# Nanobody substitutions against a CRAL-TRIO domain-containing protein from Euplotes harpa

The starting nanobody covers a largely helical, hydrophobic surface of this Euplotes harpa CRAL-TRIO domain-containing protein, bordered by loops and arginines. All structures are computed, and each effect on binding is a prediction from the modelled interface, not a measurement.

Target sequence: MANKTYDAITEHKAFVSTNLPPNISGLEKYHDSGIFYICNRDHCFRPVLVLDLGKLLKSEIEEEEILRYTIFIIEWLINNAMVPGKIENWFVIVDCANLGFTKIPRAKMRRVINTMRNVYRGRLYRVGMINMTMMLRIVLSTVHAFIDQFTAKKMFTYGSNYQEFLKTHIDAGKLEEKFGGTYPTITEEFFLPHLD

Starting nanobody: QVQLQESGGGLVQAGGSLRLSCAASGQTGGVVHMGWFRQAPGKEREFVALINRRRGITYYADSVQGRFTISRDNAETTVYLQMNSLKPEDTAVYYCAALSLLDTKLLDIEFYWGQGTQVTVSS

Backbone model:
């Protein structure tokens, strides 16, 4: 059932994408990586996006590849899961677990961050950065003065005590168990948009 | 480009003290934090202490909290690490580090490292 739904969504997007952003041809090996995926909606029906920095760090995915993958997912959301005038932005969870200071994937994220700032400006509702280590907080503070205030006020950072923040925005039934909700933690078929 | 020059390492008996210094030079205007990391043989480099140049806010690893003190000079180009109550477990090469913001538009950050100075704490 899920595989047929996944194939149908992929075929529909490919068919419609003749005049849309680049496809992810050649990136099929990353479809189930779990690096970046869609998981349900918040209280106001905004898509919830999950970025797993630990998986990104450990992967062989290159900066251009993660950029193309990100653009594909984002353009799919805009065209298929969002409603102009009603649902125009997304909520992002950035999971910072298992990061060491010297292993932050900055090079892989540089172009993605700049694309999100410049091309998709205004599309971020809020980002919750969770499981942040002291070192990552120090790194973030390095750039804090140069993040525009509009973006900075949408950024929320937490160590291990983040679950109440997430549940303020996302019903427990829509939030994965690994983040303190009751939705089964996604472990496969990450490319399939889980939008209940 | 930021160049970092450490000094002050050496051999000391357990319970003793050492003071490390690190001077930054070159294009230091983008440096936000300075401090030290250390690397024992066969282990990965680990955080020891950092200080924010402008605000003076300090950060310490749990293993050194209360024994080590990081400080900076008035010109904000030199940082010091006062290491007291040294233990054999503190034996490592200590690397000065500078965390610098290189490009505000790309939010490009860089870590600069010194050559390292050996600290050996004998039993």
């Amino acid at each position: 059932m899920a595989n047929k739904t996944y194939d149908a969504i992929t075929e529909h997007k490919a068919f419609v994408s003749t005049n849309l952003p680049p496809n992810i041809s050649g990136l099929e090996k990353y479809h189930d990586s779990g690096i970046f995926y869609i998981c349900n909606r918040d209280h106001c029906f905004r898509p919830v996006l999950v970025l797993d920095l630990g998986k990104l760090l450990k992967s062989e995915i290159e900066e251009e590849e993660i950029l193309r993958y990100t653009i594909f997912i984002i353009e799919w959301l805009i065209n298929n899961a969002m409603v102009p005038g009603k649902i125009e932005n997304w909520f992002v969870i950035v999971d910072c677990a298992n990061l060491g200071f010297t292993k932050i994937p900055r090079a892989k994220m540089r172009r993605v961050i700049n694309t999100m700032r410049n091309v998709y400006r205004g599309r971020l509702y809020r980002v919750g950065m969770i499981n942040m280590t002291m070192m990552l907080r120090i790194v973030l503070s390095t750039v804090h003065a140069f993040i525009d205030q509009f973006t900075a006020k949408k950024m929320f950072t937490y160590g291990s005590n983040y679950q109440e923040f997430l549940k303020t925005h996302i019903d427990a039934g829509k939030l994965e168990e690994k983040f303190g909700g009751t939705y089964p933690t996604i472990t496969e078929e990450f490319f399939l948009p889980h939008l209940d | 480009q930021v160049q970092l020059q450490e000094s002050g390492g050496g051999l000391v008996q357990a319970g003793g003290s050492l003071r490390l210094s690190c001077a930054a030079s070159g294009q230091t205007g983008g440096v936000v934090h300075m401090g030290w990391f250390r690397q024992a043989p066969g282990k990965e480099r680990e955080f020891v202490a950092l200080i924010n140049r402008r605000r003076g806010i300090t950060y310490y690893a749990d293993s050194v909290q209360g024994r080590f003190t990081i400080s900076r000079d008035n010109a904000e180009t030199t940082v010091y690490l006062q290491m007291n109550s040294l233990k054999p477990e503190d034996t490592a090469v200590y690397y000065c580090a500078a965390l610098s913001l290189l490009d505000t538009k790309l939010l490009d950050i860089e870590f600069y490292w010194g050559q390292g100075t050996q600290v050996t704490v004998s039993s």

Numbering is sequential along each chain, not by an antibody scheme. The binder's CDR1 and CDR2 sit over target Ile138, Ser141 and Thr142, and its framework meets target Phe101, Met134 and Met135. CDR3 runs from target Arg106 across Val139 and Val143 to Phe146. The starting design is the first running best.

## T104I/L106K

T104I/L106K is predicted to hurt binding. In the binder's CDR3, Thr104 rests against target Phe146 and Leu106 grazes target Arg110. The variant cannot be placed reliably, so its contacts are unknown. A lysine near Arg110 may be repelled, but neither substitution is tested alone.

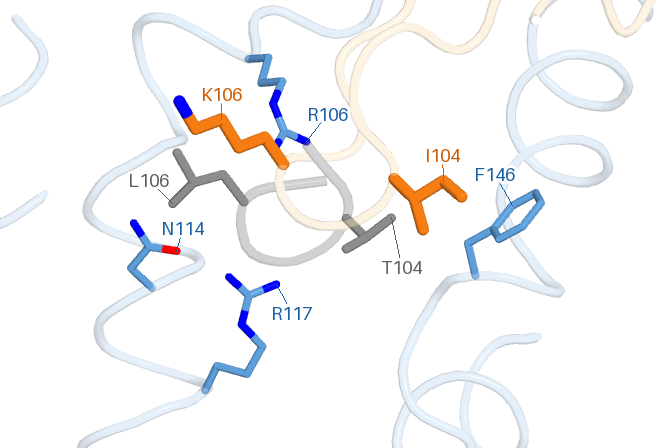
T104I/L106K near target Arg106, Asn114, Arg117 and Phe146, with old side chains gray, new ones orange and target residues blue. Only one of the repeated predictions is pictured each time, with dashes for its possible hydrogen bonds; the text counts only contacts that most of the models share.

## L107N/F111D

The affinity prediction for L107N/F111D is a decline from the running best. In CDR3, Leu107 lies against target Val143 and Phe111 brushes target Val139. The variant's position is uncertain. Polar side chains plausibly suit these greasy neighbors poorly.

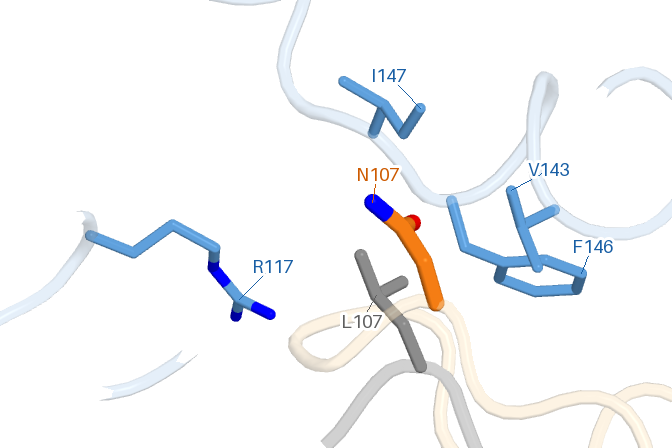
L107N, laid onto the earlier design's pose, with target Arg117, Val143, Phe146 and Ile147.

## L106V

When L106V is introduced, predicted binding is essentially unchanged. Valine sits more firmly against target Arg110 than leucine does, and binder Leu50 picks up target Met135. Exchanging these aliphatic side chains appears to matter little, and Leu106 stays.

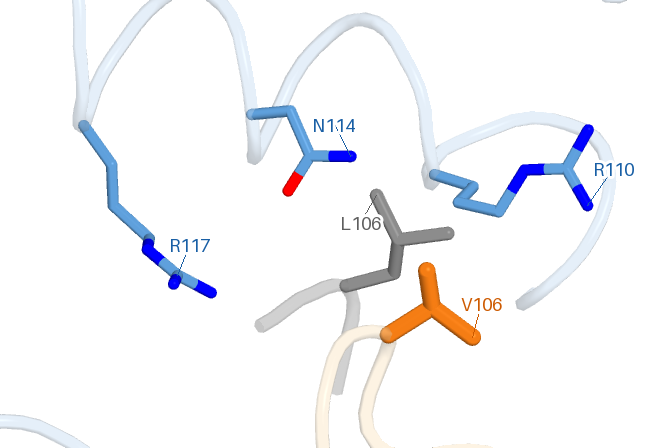
L106V beside target Arg110, Asn114 and Arg117.

## T104K/F111W

The T104K/F111W variant is expected to bind better and becomes the running best. Binder Lys104 keeps threonine's contact with target Phe146. Where Phe111 only skims target Val139, Trp111 reaches target Thr102 and Met135, and binder Glu110 gains a salt bridge to target Arg106. The larger ring may fill the interface better, though the credit belongs to the pair.

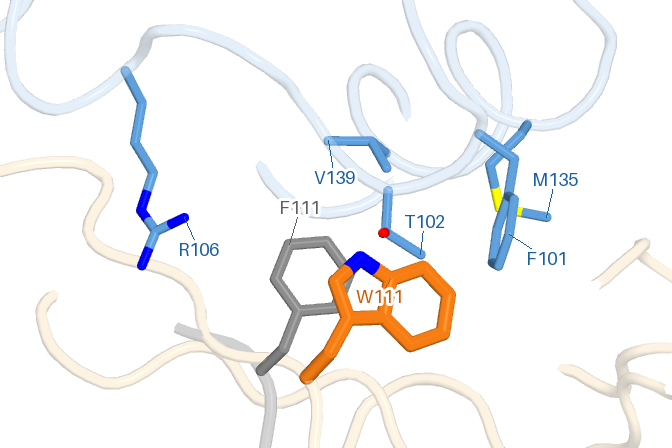
F111W among target Phe101, Thr102, Arg106, Met135 and Val139.

## Y59V/L99H

Relative to the running best, Y59V/L99H greatly weakens the modelled association. Tyr59 in CDR2 covers target Ile138, and Leu99 in CDR3 covers target Val139 and Thr142. No dependable arrangement emerges for the variant. Shrinking one side chain and making the other polar could both disrupt hydrophobic packing.

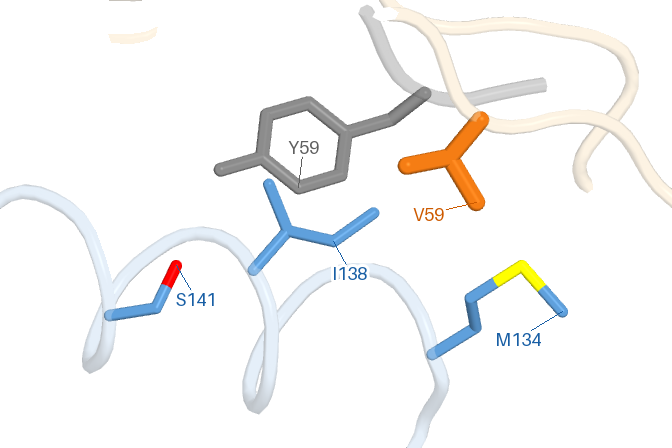
Y59V near target Met134, Ile138 and Ser141.

## K104W/K105E

K104W/K105E is predicted to hurt binding. Binder Trp104 still meets target Phe146. Binder Glu105 removes a like-charge pairing with target Lys4, but lacks Lys105's backbone hydrogen bond to target Arg117. Binder Leu101 shifts from Phe146 to target Val143, while binder Leu107 loses Phe146 and Leu99 loses target Thr142. This disturbance of CDR3 may outweigh any electrostatic relief.

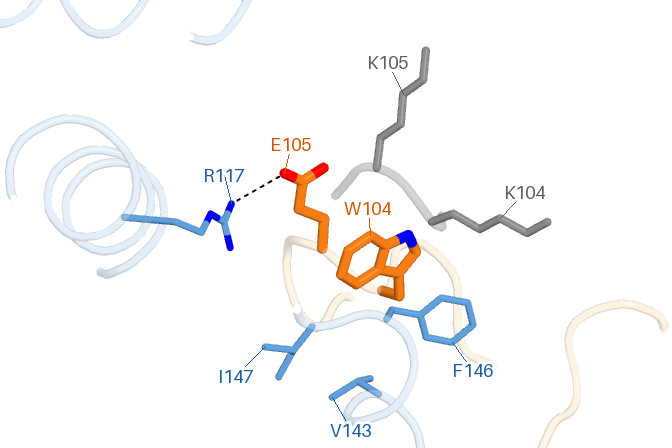
K104W/K105E with target Arg117, Val143, Phe146 and Ile147, the old binder laid onto the new pose.

## D108E

For D108E, the computed affinity shows no real departure from the running best. Asp108 in CDR3 forms a salt bridge with target Arg106, whereas the longer glutamate only brushes target Arg106 and Arg110. The contacts do not explain why losing the bridge costs so little. Asp108 stays.

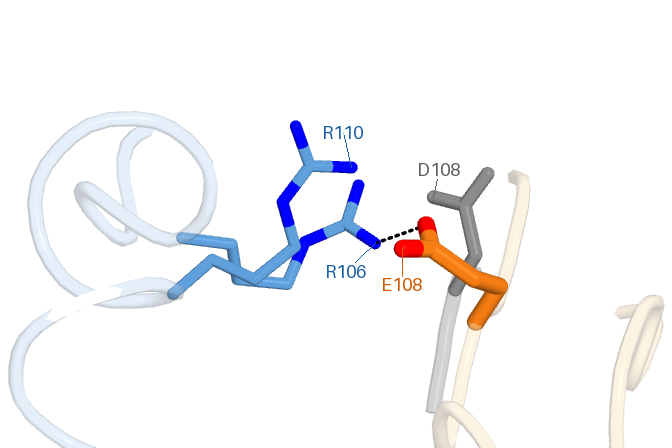
D108E with target Arg106 and Arg110.

## L106Y/D108E

When L106Y/D108E is introduced, predicted binding improves, and both substitutions carry forward. Binder Tyr106 keeps leucine's contact with target Arg110 and adds packing and a hydrogen bond to target Asn114. Binder Glu108 touches target Ala107 and moves the salt bridge from target Arg106 to Arg110, which binder Asp103 now pairs with too. Binder Ile109 trades a backbone hydrogen bond to Arg106 for contact with target Ile104, and Trp111 leaves target Thr102.

Since D108E alone is neutral, tyrosine probably drives the gain, perhaps with the glutamate's help. Its ring can lie along an arginine while offering a polar group to the asparagine.

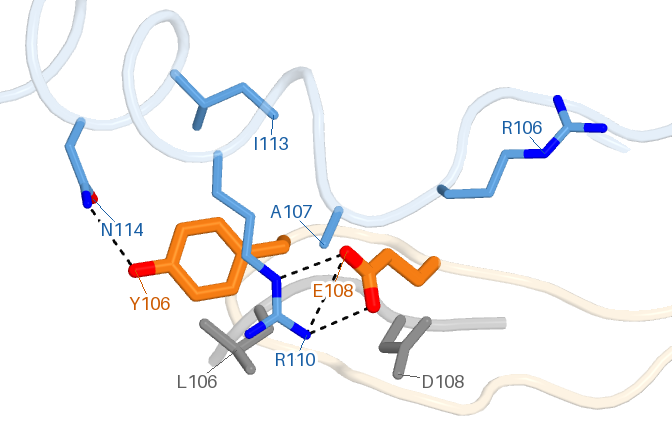
L106Y/D108E with target Arg106, Ala107, Arg110, Ile113 and Asn114.

## L107Y

The L107Y variant is expected to bind better and becomes the running best. Like leucine, binder Tyr107 nestles against target Val143, Phe146 and Ile147, but it also hydrogen-bonds to target Arg117. Tyrosine seems suited to this boundary between hydrophobic and charged surface.

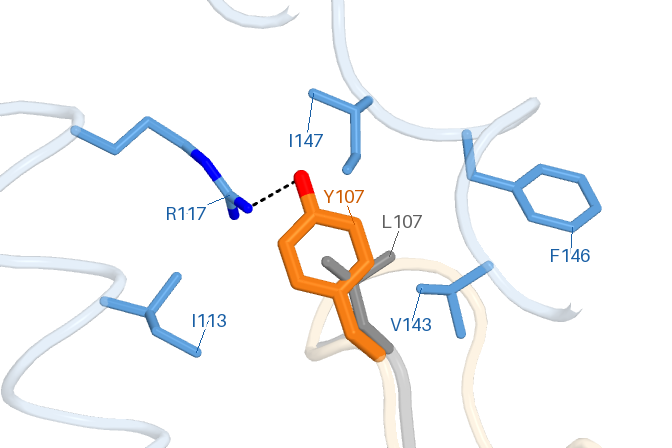
L107Y among target Ile113, Arg117, Val143, Phe146 and Ile147.

## L101V

Relative to the running best, L101V leaves the modelled association about the same. The smaller CDR3 side chain keeps target Phe146 and adds target Thr142, which binder His33 also reaches. Either aliphatic residue appears adequate, and Leu101 is retained.

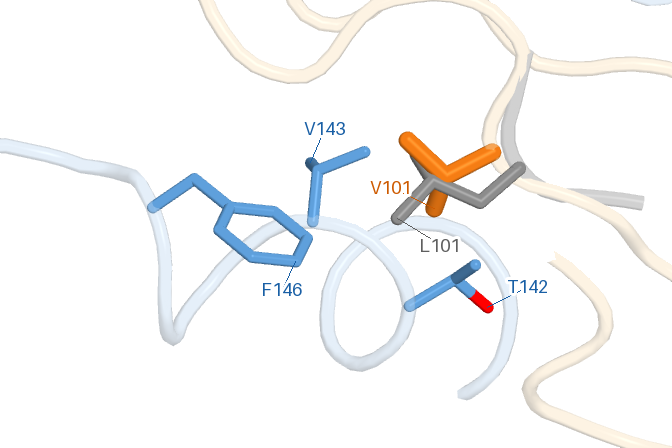
L101V beside target Thr142, Val143 and Phe146.

## W111A

W111A is predicted to hurt binding severely. Binder Trp111 lies against target Met135 and hydrogen-bonds to the backbone of target Phe101, which alanine hardly reaches. Binder Leu99 loses target Val139, Trp113 loses target Thr102, and Phe47 shifts from Met135 to target Ile138. The indole probably supports its neighbors' packing as well as its own.

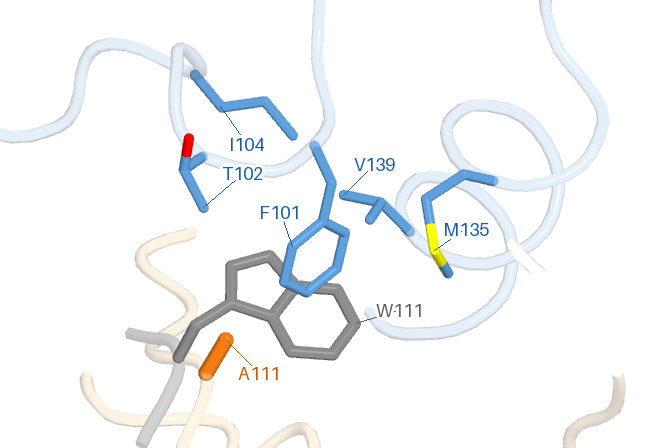
W111A among target Phe101, Thr102, Ile104, Met135 and Val139.

## H33F/L50P

The affinity prediction for H33F/L50P is an improvement, and the pair joins the running best. Phe33 in CDR1 keeps histidine's contact with target Ile138, while Pro50 in CDR2 gives up leucine's hold on target Met135 and Ile138. Binder Phe47 and Leu99 close onto Ile138, and Arg45 meets target Phe101. Binder Tyr59 leaves Ile138, Phe47 leaves Met135, and Trp111 loses its hydrogen bond. More hydrophobic repacking around Ile138 may explain the gain, but the substitutions cannot be separated.

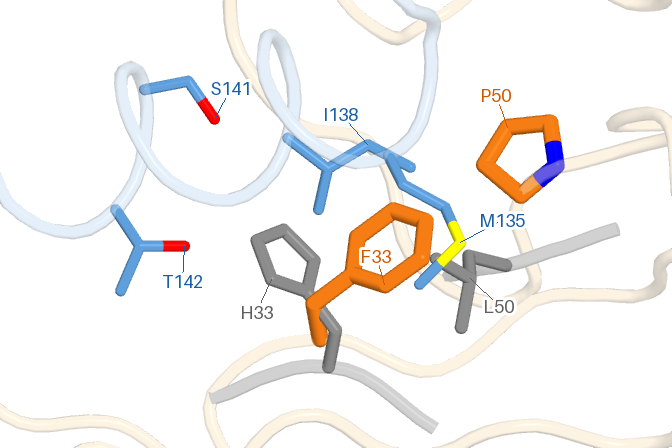
H33F/L50P near target Met135, Ile138, Ser141 and Thr142.

## Y106D/Y107L

When Y106D/Y107L is introduced, predicted binding weakens sharply. Binder Tyr106 spans target Arg110, Ile113 and Asn114, whereas aspartate merely grazes target Arg106. Binder Leu107 keeps target Val143 and Phe146 and gains a backbone hydrogen bond to Arg106, but loses target Ile147 and Arg117. The links from binder Asp103 to Arg110 and binder Lys105 to Arg117 also vanish, suggesting that the tyrosines help seat the loop.

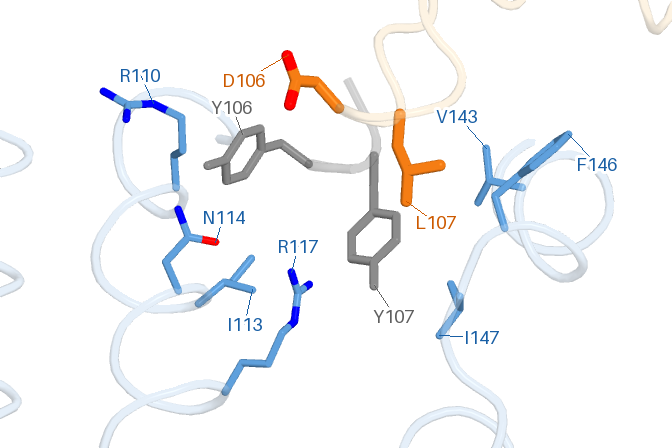
Y106D/Y107L with target Arg110, Ile113, Asn114, Arg117, Val143, Phe146 and Ile147.

## L99I/Y106D

The L99I/Y106D variant is expected to bind far worse. Binder Leu99 normally covers target Ile138 and Val139, and binder Tyr106 hydrogen-bonds to target Asn114. The variant's placement is too uncertain to assign contacts. Losing the tyrosine could be enough, so the effect of isoleucine remains open.

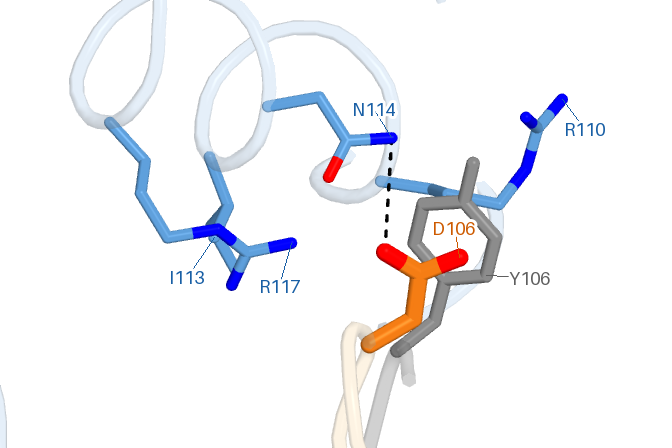
Y106D near target Arg110, Ile113, Asn114 and Arg117.

## Y106D/I109V

Relative to the running best, Y106D/I109V greatly weakens the modelled association. Binder Val109 keeps isoleucine's contact with target Val139 and adds a backbone hydrogen bond to target Lys103. Binder Asp106 forms a salt bridge with target Arg110, but tyrosine's packing and hydrogen bond are gone. Binder Asp103 loses Arg110, and binder Lys105 and Tyr107 lose their hydrogen bonds to target Arg117. Y106D fares badly with each partner, suggesting that a complementary charge cannot replace the ring.

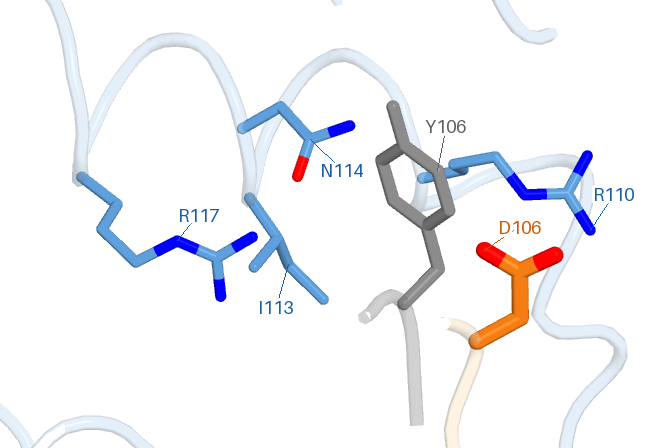
Y106D with target Arg110, Ile113, Asn114 and Arg117.

## I57W/E110K

I57W/E110K is predicted to hurt binding severely. Ile57 in CDR2 rests on target Ile138, and Glu110 in CDR3 lightly touches target Arg106. The model finds no convincing fit for the variant. Tryptophan may crowd Ile138, lysine may repel Arg106, or both.

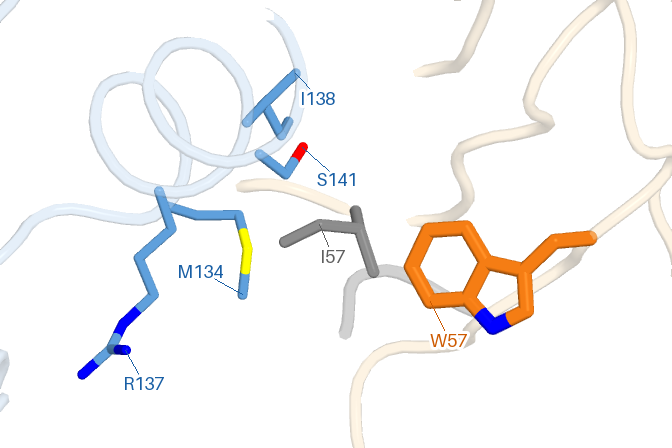
I57W, laid onto the earlier design's pose, with target Met134, Arg137, Ile138 and Ser141.

## W111L

For W111L, the computed affinity declines steeply. Binder Trp111 spans target Met135, Ile138 and Val139, and of these leucine keeps only Met135. New contacts from binder Leu111 and Ile109 to target Ile104, and from binder Trp113 to target Thr102, do not compensate. Together with W111A, this suggests that the site needs a broad ring as well as hydrophobicity.

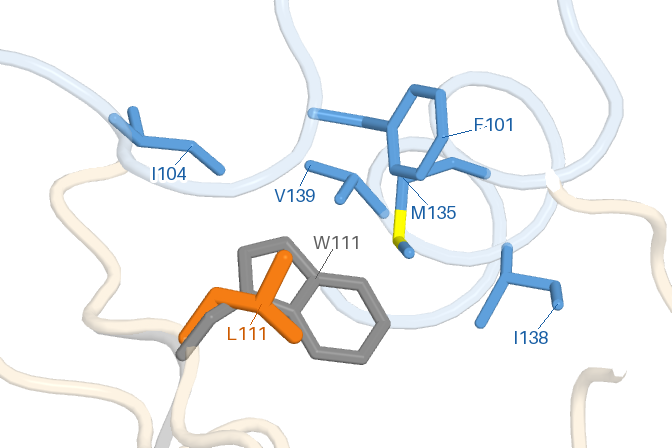
W111L among target Phe101, Ile104, Met135, Ile138 and Val139.

## The best design and what the target wants

The best design carries H33F/L50P/T104K/L106Y/L107Y/D108E/F111W. It is predicted to bind far better than the start, with a confidently modelled interface.

Final nanobody: QVQLQESGGGLVQAGGSLRLSCAASGQTGGVVFMGWFRQAPGKEREFVAPINRRRGITYYADSVQGRFTISRDNAETTVYLQMNSLKPEDTAVYYCAALSLLDKKYYEIEWYWGQGTQVTVSS

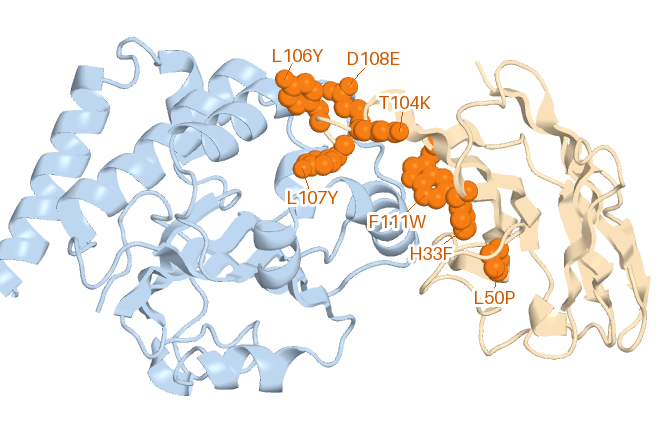
The whole final complex, with the target pale blue, the binder pale orange and side chains that differ from the start as orange spheres.

The predictions favor hydrophobic cover over target Met135, Ile138 and Val139, above all from tryptophan at binder position 111. Binder Phe33, Phe47, Ile57, Leu99 and Ile109 complete this patch, while framework Arg45 and Trp113 meet target Phe101. Beside target Phe146, binder position 101 accepts leucine or valine.

Along the target's arginine-rich edge, they favor tyrosines that both pack and hydrogen-bond: binder Tyr106 at target Arg110 and Asn114, and binder Tyr107 between target Arg117 and the Val143, Phe146 and Ile147 cluster. Binder Asp103 and Glu108 supply negative charge to target Arg110.

The predictions most clearly disfavor shrinking binder Trp111 or exchanging Tyr106 for aspartate. On evidence from paired substitutions only, they also argue against small polar or charged residues over the hydrophobic patch, histidine at binder position 99, and lysine at binder positions 106 or 110, near the target's arginines.